Substitution by substitution: a minibinder against a GNAT family N-acetyltransferase

The target is a GNAT family N-acetyltransferase from Limosilactobacillus fermentum, possibly one domain of a longer protein. Enzymes of this family move an acetyl group from acetyl-coenzyme A to another molecule. The binder is a minibinder of 66 residues. Structures and binding outcomes alike are computed here; none has been measured.

Target sequence: MLEESFNDLFIGAFDDDGTLLGAGILTKGEDPDYPSEAWKIPATDDQIAILHLLAVGPAARGKGVASGLLAQLKQVAKEVGAIVIHLDVIDGTPPADALYQKNGYQLAKRVVIDYEDVGRQEANLYELKL

Starting design: MLKIMDGLYLEVVDGHVRFKGNSSFYELTDEEFKKIYDYLMGSKELEFIYSEFDGLKYFKARKKKL

Backbone model:
Amino acid sequence: MLEESFNDLFIGAFDDDGTLLGAGILTKGEDPDYPSEAWKIPATDDQIAILHLLAVGPAARGKGVASGLLAQLKQVAKEVGAIVIHLDVIDGTPPADALYQKNGYQLAKRVVIDYEDVGRQEANLYELKL
Amino acid sequence: MLKIMDGLYLEVVDGHVRFKGNSSFYELTDEEFKKIYDYLMGSKELEFIYSEFDGLKYFKARKKKL
Repeated sequence: MLEESFNDLFIGAFDDDGTLLGAGILTKGEDPDYPSEAWKIPATDDQIAILHLLAVGPAARGKGVASGLLAQLKQVAKEVGAIVIHLDVIDGTPPADALYQKNGYQLAKRVVIDYEDVGRQEANLYELKL
Repeated sequence: MLKIMDGLYLEVVDGHVRFKGNSSFYELTDEEFKKIYDYLMGSKELEFIYSEFDGLKYFKARKKKL
């Protein structure tokens, strides 16, 4: 299912010639597809932000772009009143677990999410205390 | 609405940038990023706030005020 979001906060990273090296989107509020019992950090819906998207390209390799974007998204999450960031890493997509762990994210729970269109998917749910 | 790749779409709606996809992390090509950049910069609904931190340049997109 393609997810529509409310209150998206878009951040791009770019080089001197205006080329995008990466991008991120943070949304405020919890994803209803995430099992509420998975999370270790207690928070209400208005205290949660979701890292909805992190994207990087080959020109970003070795420049710290992904970690830089995560730091920017962390600051934006604080500015909008969140106390925690939630995200998922779904099996079969590019594995970002090590990147998130290097940036302070902790595994909350490994879960199965049963999507209507693609069926059962295994995922790692991560959280970052702000 | 812009199709960046199969399963990943971008739109600007009422001054908000929205992605539609089923993953939190993507590796995109330079061409796909160029599509994103051109689409966002061509929008009349957005303005951009630029900053620099720790050797990298950033922008935030927000609704343009008339």

How does the starting design sit? It uses strands 3, 4 and 6 and helix 1. The backbones of the binder's Ser24, Tyr26 and Leu28 hydrogen-bond with the target's Leu54 and Val56, while those of its Lys57, Phe59 and Ala61 pair with the target's Phe14, Gly12 and Phe10. Between these two seams, the binder's Phe33 on helix 1 rests against the target's Leu20, Leu21, Gly22, Ala55, Val56 and Gly57. The binder's Phe25 covers the target's Leu54, Val56, Pro94 and Ala96. Charge appears at the rim, where the binder's Lys57 and Lys60 form salt bridges with the target's Asp16 and Glu79.

1. What does D30E/K57T do, lengthening an acidic side chain on helix 1 and replacing a charged one on strand 6 with a small polar one?
Prediction: The variant is predicted to bind worse, so the starting design remains the working design. Lys57 packed on the target's Phe14 and paired with its Asp16; Thr57 keeps the packing and the backbone hydrogen bond but loses the salt bridge. Glu30 stays near the target's Pro58 and Ala59, much as Asp30 did. The lost charge pairing may contribute, though the two substitutions were not separated.

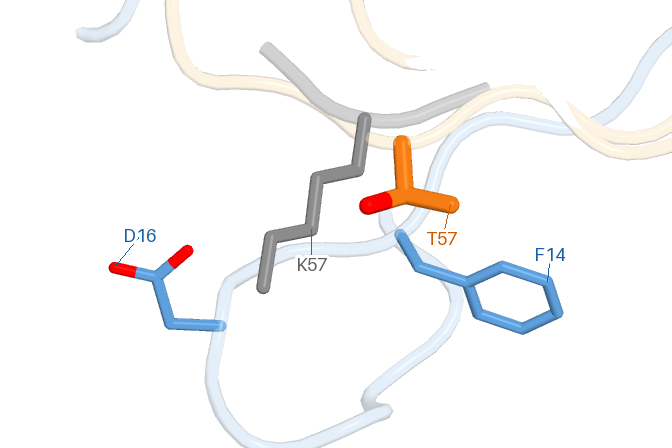
K57T in close-up, with the old side chain in gray, the new one in orange and the target's Phe14 and Asp16 in blue. In every panel, a dashed line is a polar contact in that particular model; the text follows the consensus of the predictions, so the two can differ.

2. What follows from S24T/L28F, two substitutions in loops that each enlarge a side chain while keeping its general character?
Prediction: This variant comes out ahead in the prediction and becomes the working design. Ser24 already hydrogen-bonded to the backbone of the target's Asp88. Thr24 keeps that bond, adds one to the Asp88 side chain and packs on the target's Leu51. Phe28 retains Leu28's packing on the target's Ala55 and its backbone bond with Val56. Threonine's extra methyl group plausibly helps at position 24, but the pair shares the credit.

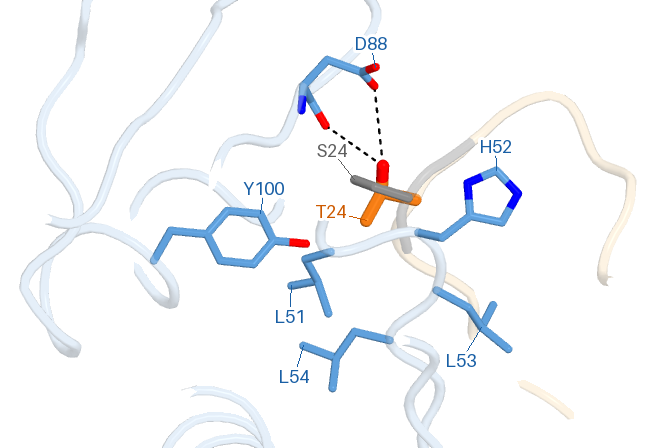
S24T in close-up, with the target's Leu51, His52, Leu53, Leu54, Asp88 and Tyr100.

3. How does the working design respond to F25L/F33E/F53N/F59Y, four substitutions of phenylalanine on strands 4, 5 and 6 and helix 1?
Prediction: Predicted affinity falls by a large margin, and the variant is set aside. The binder shifts on the target. Glu33 keeps only Leu20 of the six target residues Phe33 touched, and Tyr59 loses the target's Phe10 and Leu20. Leu25 gives up Pro94 and Ala96 but meets Leu99, while Asn53 has no lasting contact. A charged Glu33 probably suits this greasy surface poorly; the separate shares are unknown.

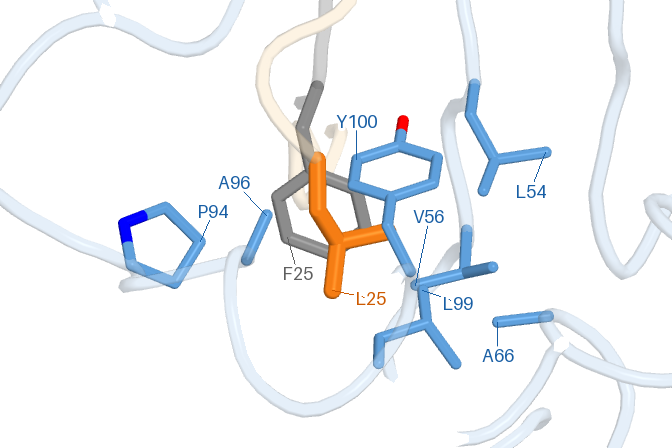
F25L in close-up, with the target's Leu54, Val56, Ala66, Pro94, Ala96, Leu99 and Tyr100.

4. What does D30E/F33L do on helix 1, where one substitution lengthens an acid and the other trades an aromatic ring for a smaller hydrophobic side chain?
Prediction: The variant comes out behind in the prediction, and the working design is unchanged. Leu33 still packs on the target's Leu20 and Leu21 but no longer reaches Gly22, Ala55, Val56 or Gly57. Glu30 now packs on the target's Pro58. The smaller hydrophobic contact at position 33 is a possible reason, but D30E came along with it and cannot be excluded.

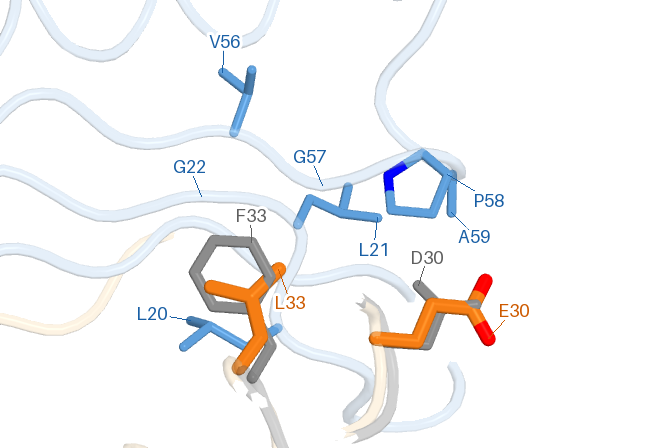
F33L and D30E in close-up, with the target's Leu20, Leu21, Gly22, Val56, Gly57, Pro58 and Ala59.

5. Can the working design take K20R/F28Q/Y37M/K57E, a set that includes a polar replacement for Phe28 and a reversal of charge at position 57?
Prediction: It is predicted to bind far worse, and it is not carried forward. The predicted placement is too uncertain for its new contacts to be read. Before the change, Phe28 packed on the target's Ala55, Tyr37 packed on its Leu20, and Lys57 paired with its Asp16; Lys20 had no lasting contact. Glu57 would bring negative charge towards the negative Asp16, a likely source of repulsion, though only one of four candidates.

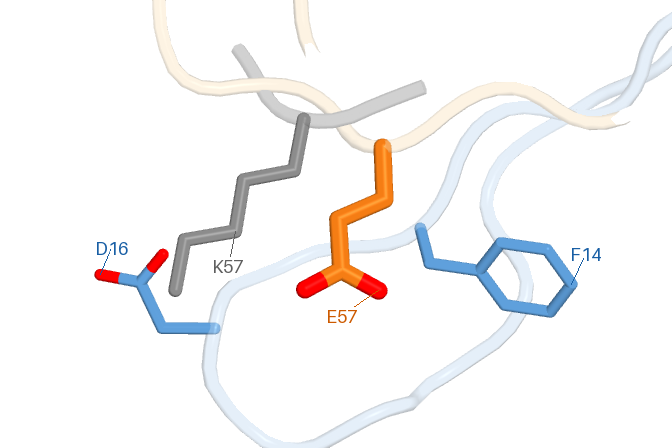
K57E in close-up, with the target's Phe14 and Asp16.

6. What becomes of F28L/K57T/F59Y, which restores the starting leucine at position 28 and makes two changes on strand 6?
Prediction: Predicted affinity drops a long way, leaving the working design as it was. Leu28 holds the same contacts as Phe28. Thr57 keeps its backbone bond with the target's Phe14 but loses the packing there and the salt bridge with Asp16. Tyr59 still packs on Phe14, yet gives up the target's Phe10 and Leu20. Tyrosine's added hydroxyl may fit this hydrophobic site poorly, an inference the combined test cannot confirm.

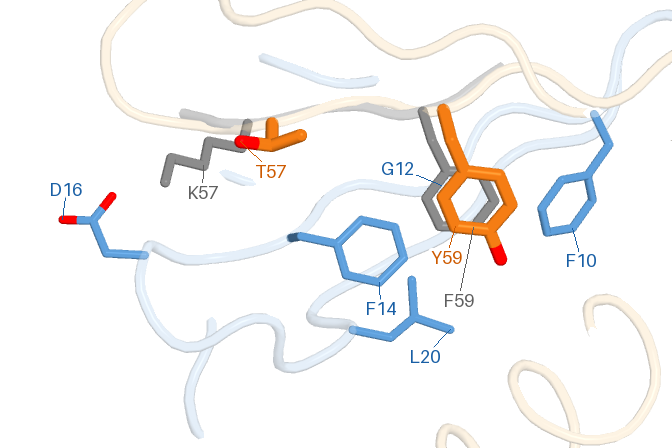
F59Y and K57T in close-up, with the target's Phe10, Gly12, Phe14, Asp16 and Leu20.

7. How does Y37K/G42S/K57T/F59M fare, with two substitutions on helix 1 and two on strand 6?
Prediction: The variant is predicted to bind better and is the new working design. Lys37 packs on the target's Phe14 and Leu20, and its side chain hydrogen-bonds to the backbone of Gly18. Met59 keeps the target's Phe10 and Phe14 along with the backbone bond to Gly12. Thr57 again lacks the salt bridge with Asp16, and Ser42 touches nothing on the target. Lysine's new polar contact may help offset that loss, but no single substitution earns the credit.

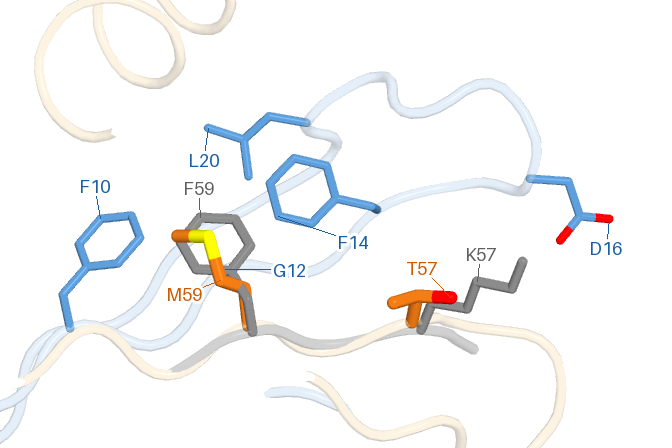
F59M and K57T in close-up, with the target's Phe10, Gly12, Phe14, Asp16 and Leu20.

8. What does F25N/Y26F/T57I change, making one strand 4 residue polar, removing a hydroxyl from its neighbor and making position 57 hydrophobic?
Prediction: Predicted affinity stays about level, so the working design is kept. Asn25 loses the target's Leu54, Val56 and Pro94, but it hydrogen-bonds to the Asp88 backbone and to Tyr100. Phe26 preserves the packing on Leu53 and both backbone bonds. Ile57 also keeps its backbone bond with Phe14. The new polar contacts of Asn25 may offset its lost hydrophobic ones.

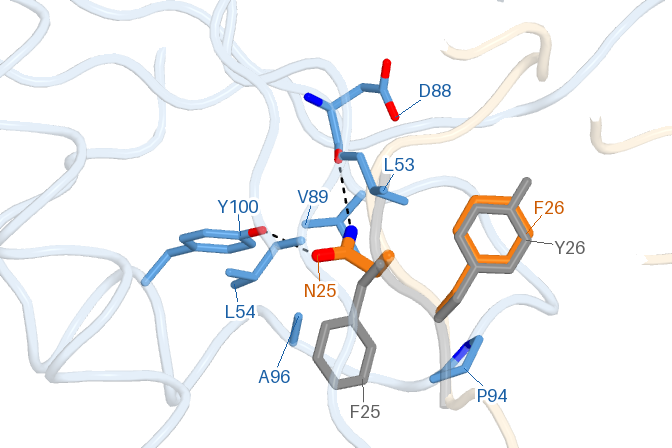
F25N and Y26F in close-up, with the target's Leu53, Leu54, Asp88, Val89, Pro94, Ala96 and Tyr100.

9. Does F33W/K60M alter the outcome, with a larger aromatic on helix 1 and an uncharged side chain in place of lysine on strand 6?
Prediction: It comes out far behind in the prediction and is dropped. Trp33 holds every target contact of Phe33 and adds Ala23. Met60 exchanges the target's Ile11 for Leu9. Elsewhere, the binder's Thr24 leaves the target's Leu51 and Leu53 for His52, and its Ile36 loses Phe10. These modest shifts do not clearly explain so large a fall.

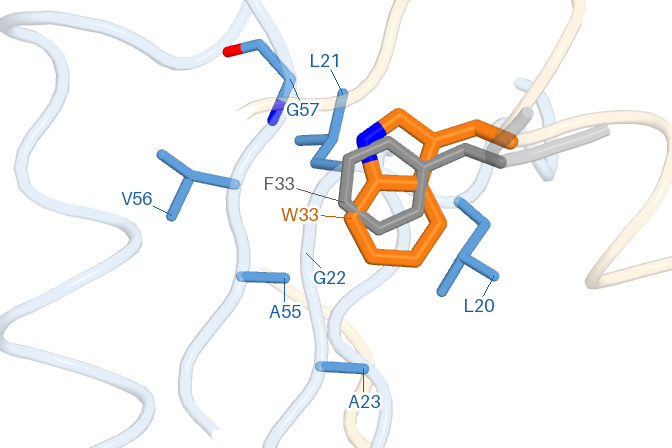
F33W in close-up, with the target's Leu20, Leu21, Gly22, Ala23, Ala55, Val56 and Gly57.

10. What is the effect of F19M/T29W, which replaces an aromatic on strand 3 with a flexible side chain and puts a large aromatic in a loop?
Prediction: The variant is predicted to bind worse, and the working design stands. Met19 retains the target's Leu53 and gains His52, but loses Ile25. Trp29 packs on the target's Pro58, which Thr29 only approached. In turn, the binder's Thr24 loses Leu51 and Leu53, and its Phe25 loses Pro94. The added tryptophan contact may simply fail to repay those losses.

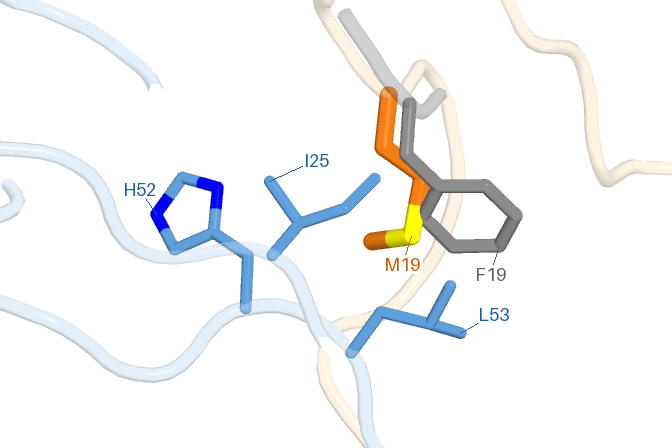
F19M in close-up, with the target's Ile25, His52 and Leu53.

11. Where does H16N/T24S/F33L/T57K leave the design, with changes on strand 3, in a loop, on helix 1 and on strand 6?
Prediction: Predicted affinity is essentially unchanged, and the variant does not replace the working design. Ser24 loses the packing on the target's Leu51 and Leu53 but hydrogen-bonds to Tyr100. Leu33 keeps only Leu20, and Asn16 no longer packs on Phe6. Lys57 regains the salt bridge with the target's Asp16. That recovered charge pairing may balance some of the lost hydrophobic contact.

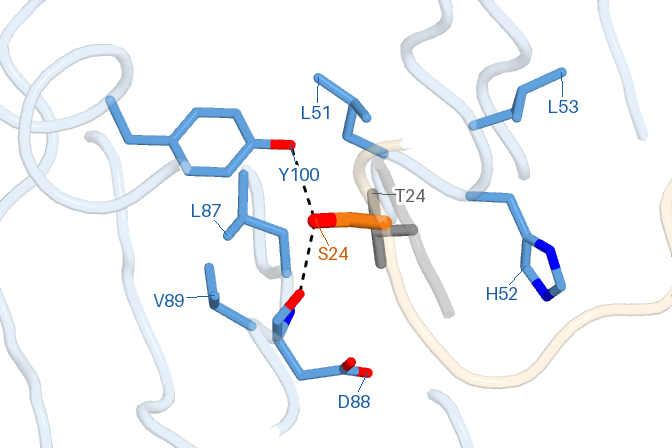
T24S in close-up, with the target's Leu51, His52, Leu53, Leu87, Asp88, Val89 and Tyr100.

12. What does E27W/F33I/K60I do, placing hydrophobic side chains at two charged positions and a branched one on helix 1?
Prediction: The variant is predicted to bind far worse, and it goes no further. Trp27 packs on the target's Val56, where Glu27 was merely close. Ile33 is reduced to Leu20 and Gly57, and Ile60 no longer packs firmly on Ile11. The binder's His16 also loses Phe6. Less contact at position 33 is not a sufficient explanation, since Leu33 touched even less in the level variant before this one.

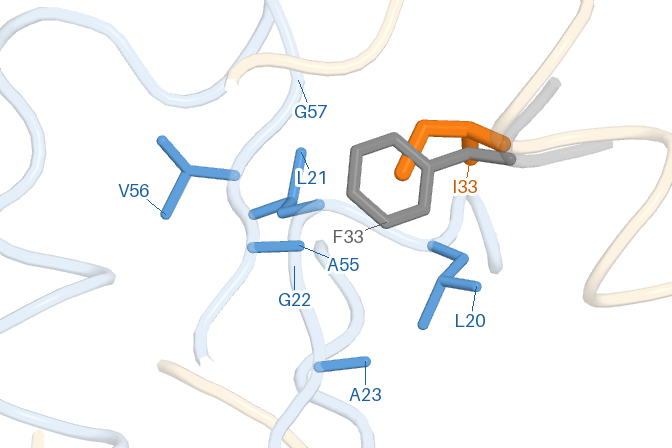
F33I in close-up, with the target's Leu20, Leu21, Gly22, Ala23, Ala55, Val56 and Gly57.

13. How does E27R/K37P turn out, reversing a charge on strand 4 and placing proline within helix 1?
Prediction: Predicted affinity falls heavily, so the working design is retained. Pro37 still packs on the target's Phe14 and Leu20 but loses the hydrogen bond that Lys37 made to the Gly18 backbone. Arg27, like Glu27, only comes near Val56. Proline tends to disrupt helices, which may matter here, although the charge reversal was tested at the same time.

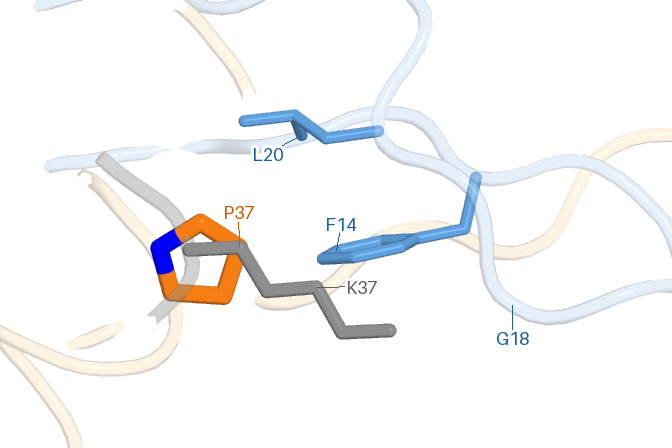
K37P in close-up, with the target's Phe14, Gly18 and Leu20.

14. What happens with Y26V/D30R/R62W, a smaller side chain on strand 4, a reversed charge on helix 1 and an aromatic on strand 6?
Prediction: It comes out far behind in the prediction and is rejected. Tyr26 packed on the target's Leu53 and made backbone bonds with Leu54 and Val56; Val26 has none of these. Arg30 has no lasting contact. Trp62 newly packs on the target's Leu2, Phe6, Leu9 and Val80, evidently without making up the deficit. Losing the contacts at position 26 is a likely contributor, not an isolated cause.

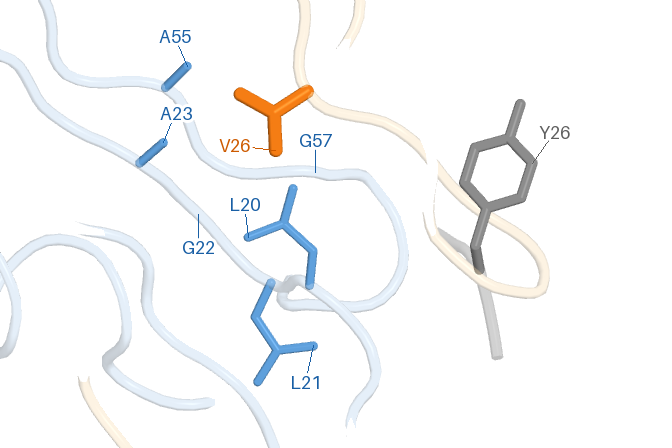
Y26V in close-up, with the earlier binder laid onto the new pose and the target's Leu20, Leu21, Gly22, Ala23, Ala55 and Gly57.

15. What does L10F/F33L/F53E bring, adding an aromatic on strand 2, removing one from helix 1 and placing an acid on strand 5?
Prediction: The variant comes out ahead in the prediction and becomes the working design. Phe10 packs on the target's Leu53, whereas Leu10 only neared Ile25. Glu53 hydrogen-bonds to the target's Gln72, which Phe53 had approached without settling on. Leu33 keeps Leu20 and Leu21 but gives up the other four contacts of Phe33. The new contacts at positions 10 and 53 may outweigh that loss.

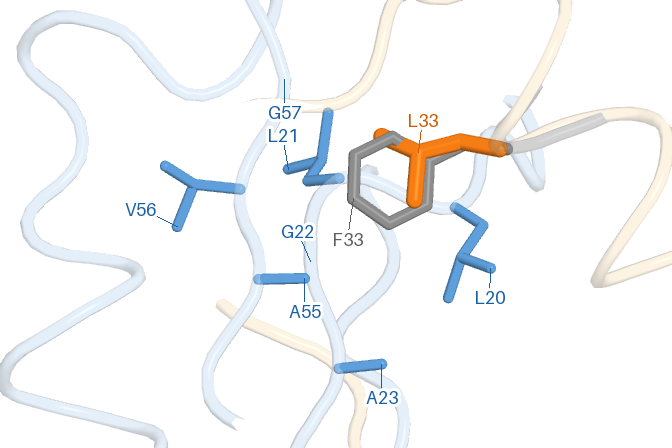
F33L in close-up, with the target's Leu20, Leu21, Gly22, Ala23, Ala55, Val56 and Gly57.

16. What results from T24P/F25L/E27K/K60N, with proline in a loop, a smaller hydrophobic and a reversed charge on strand 4, and a neutral polar residue on strand 6?
Prediction: Predicted affinity falls sharply, and the working design is left intact. Pro24 keeps the backbone bond with the target's Leu54 but loses both hydrogen bonds to Asp88 and the packing on Leu51 and Leu53. Leu25 loses Val56, and Asn60 no longer packs on Ile11. Proline has no hydroxyl to replace threonine's polar contacts, a plausible part of the fall.

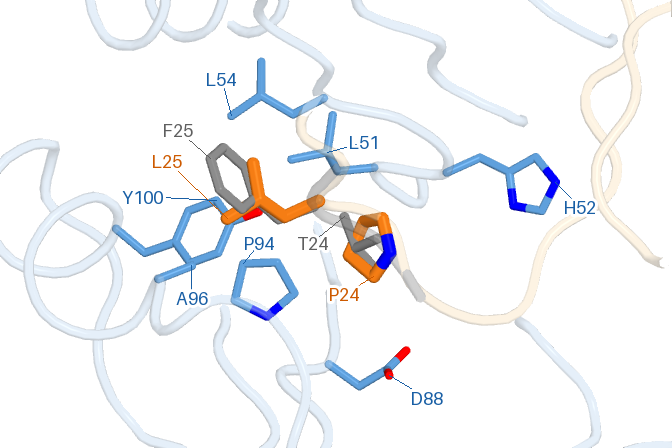
T24P and F25L in close-up, with the target's Leu51, His52, Leu54, Asp88, Pro94, Ala96 and Tyr100.

Which design is best overall? It is the working design that entered the last comparison, carrying L10F/S24T/L28F/F33L/Y37K/G42S/F53E/K57T/F59M relative to the start. It is predicted to bind far better than the starting design.

Final design: MLKIMDGLYFEVVDGHVRFKGNSTFYEFTDEELKKIKDYLMSSKELEFIYSEEDGLTYMKARKKKL

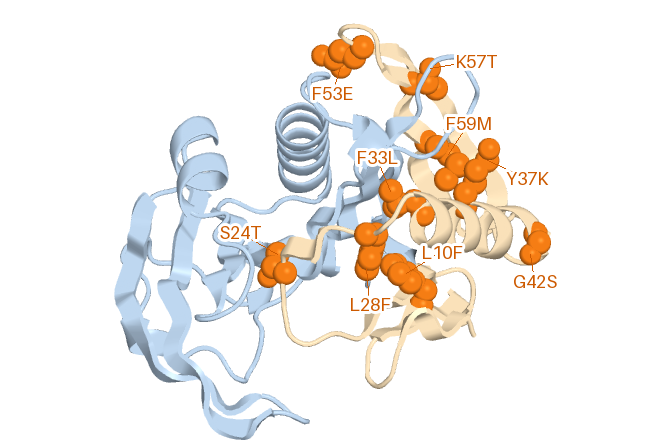
The whole final complex, with the target in pale blue, the binder in pale orange and the side chains that differ from the start as orange spheres.

What does this target want from a binder? The predictions favor hydrophobic side chains over its greasy surface, polar groups where its edge offers partners, and intact backbone pairing along both seams.

On the first seam, Thr24 suits the site by combining packing on the target's Leu51 and Leu53 with hydrogen bonds to Asp88. Serine appears in a level variant, proline in a heavy loss. Tyr26 or Phe26 seems acceptable, while Val26 accompanies lost pairing. Phe25 is the safer choice: leucine occurs in two large losses, though asparagine held level. Phe19 is also favored over methionine on limited evidence, and Phe28 over glutamine.

On the second seam, Met59 is favored over tyrosine, which appears in two large losses. Position 57 is more forgiving: threonine, isoleucine and lysine all occur in level or better variants, although threonine also occurs in losing ones. Glutamate there risks repulsion from the target's Asp16. Lys60 is best kept, since methionine, isoleucine and asparagine each accompany a large fall.

On helix 1, position 33 wants a hydrophobic side chain. Leucine works in the final design, but its record depends on its companions; glutamate, tryptophan and isoleucine all appear in large losses. Lys37 can reach the backbone of the target's Gly18, and proline is best avoided there. Asp30 is preferable to glutamate or arginine on present evidence. Phe10 and Glu53 add useful contacts with the target's Leu53 and Gln72.

Glu27 also deserves caution: tryptophan, arginine and lysine all coincide with large losses, though its contacts do not show why. Because every variant combined substitutions, these are preferences to test singly, not settled rules.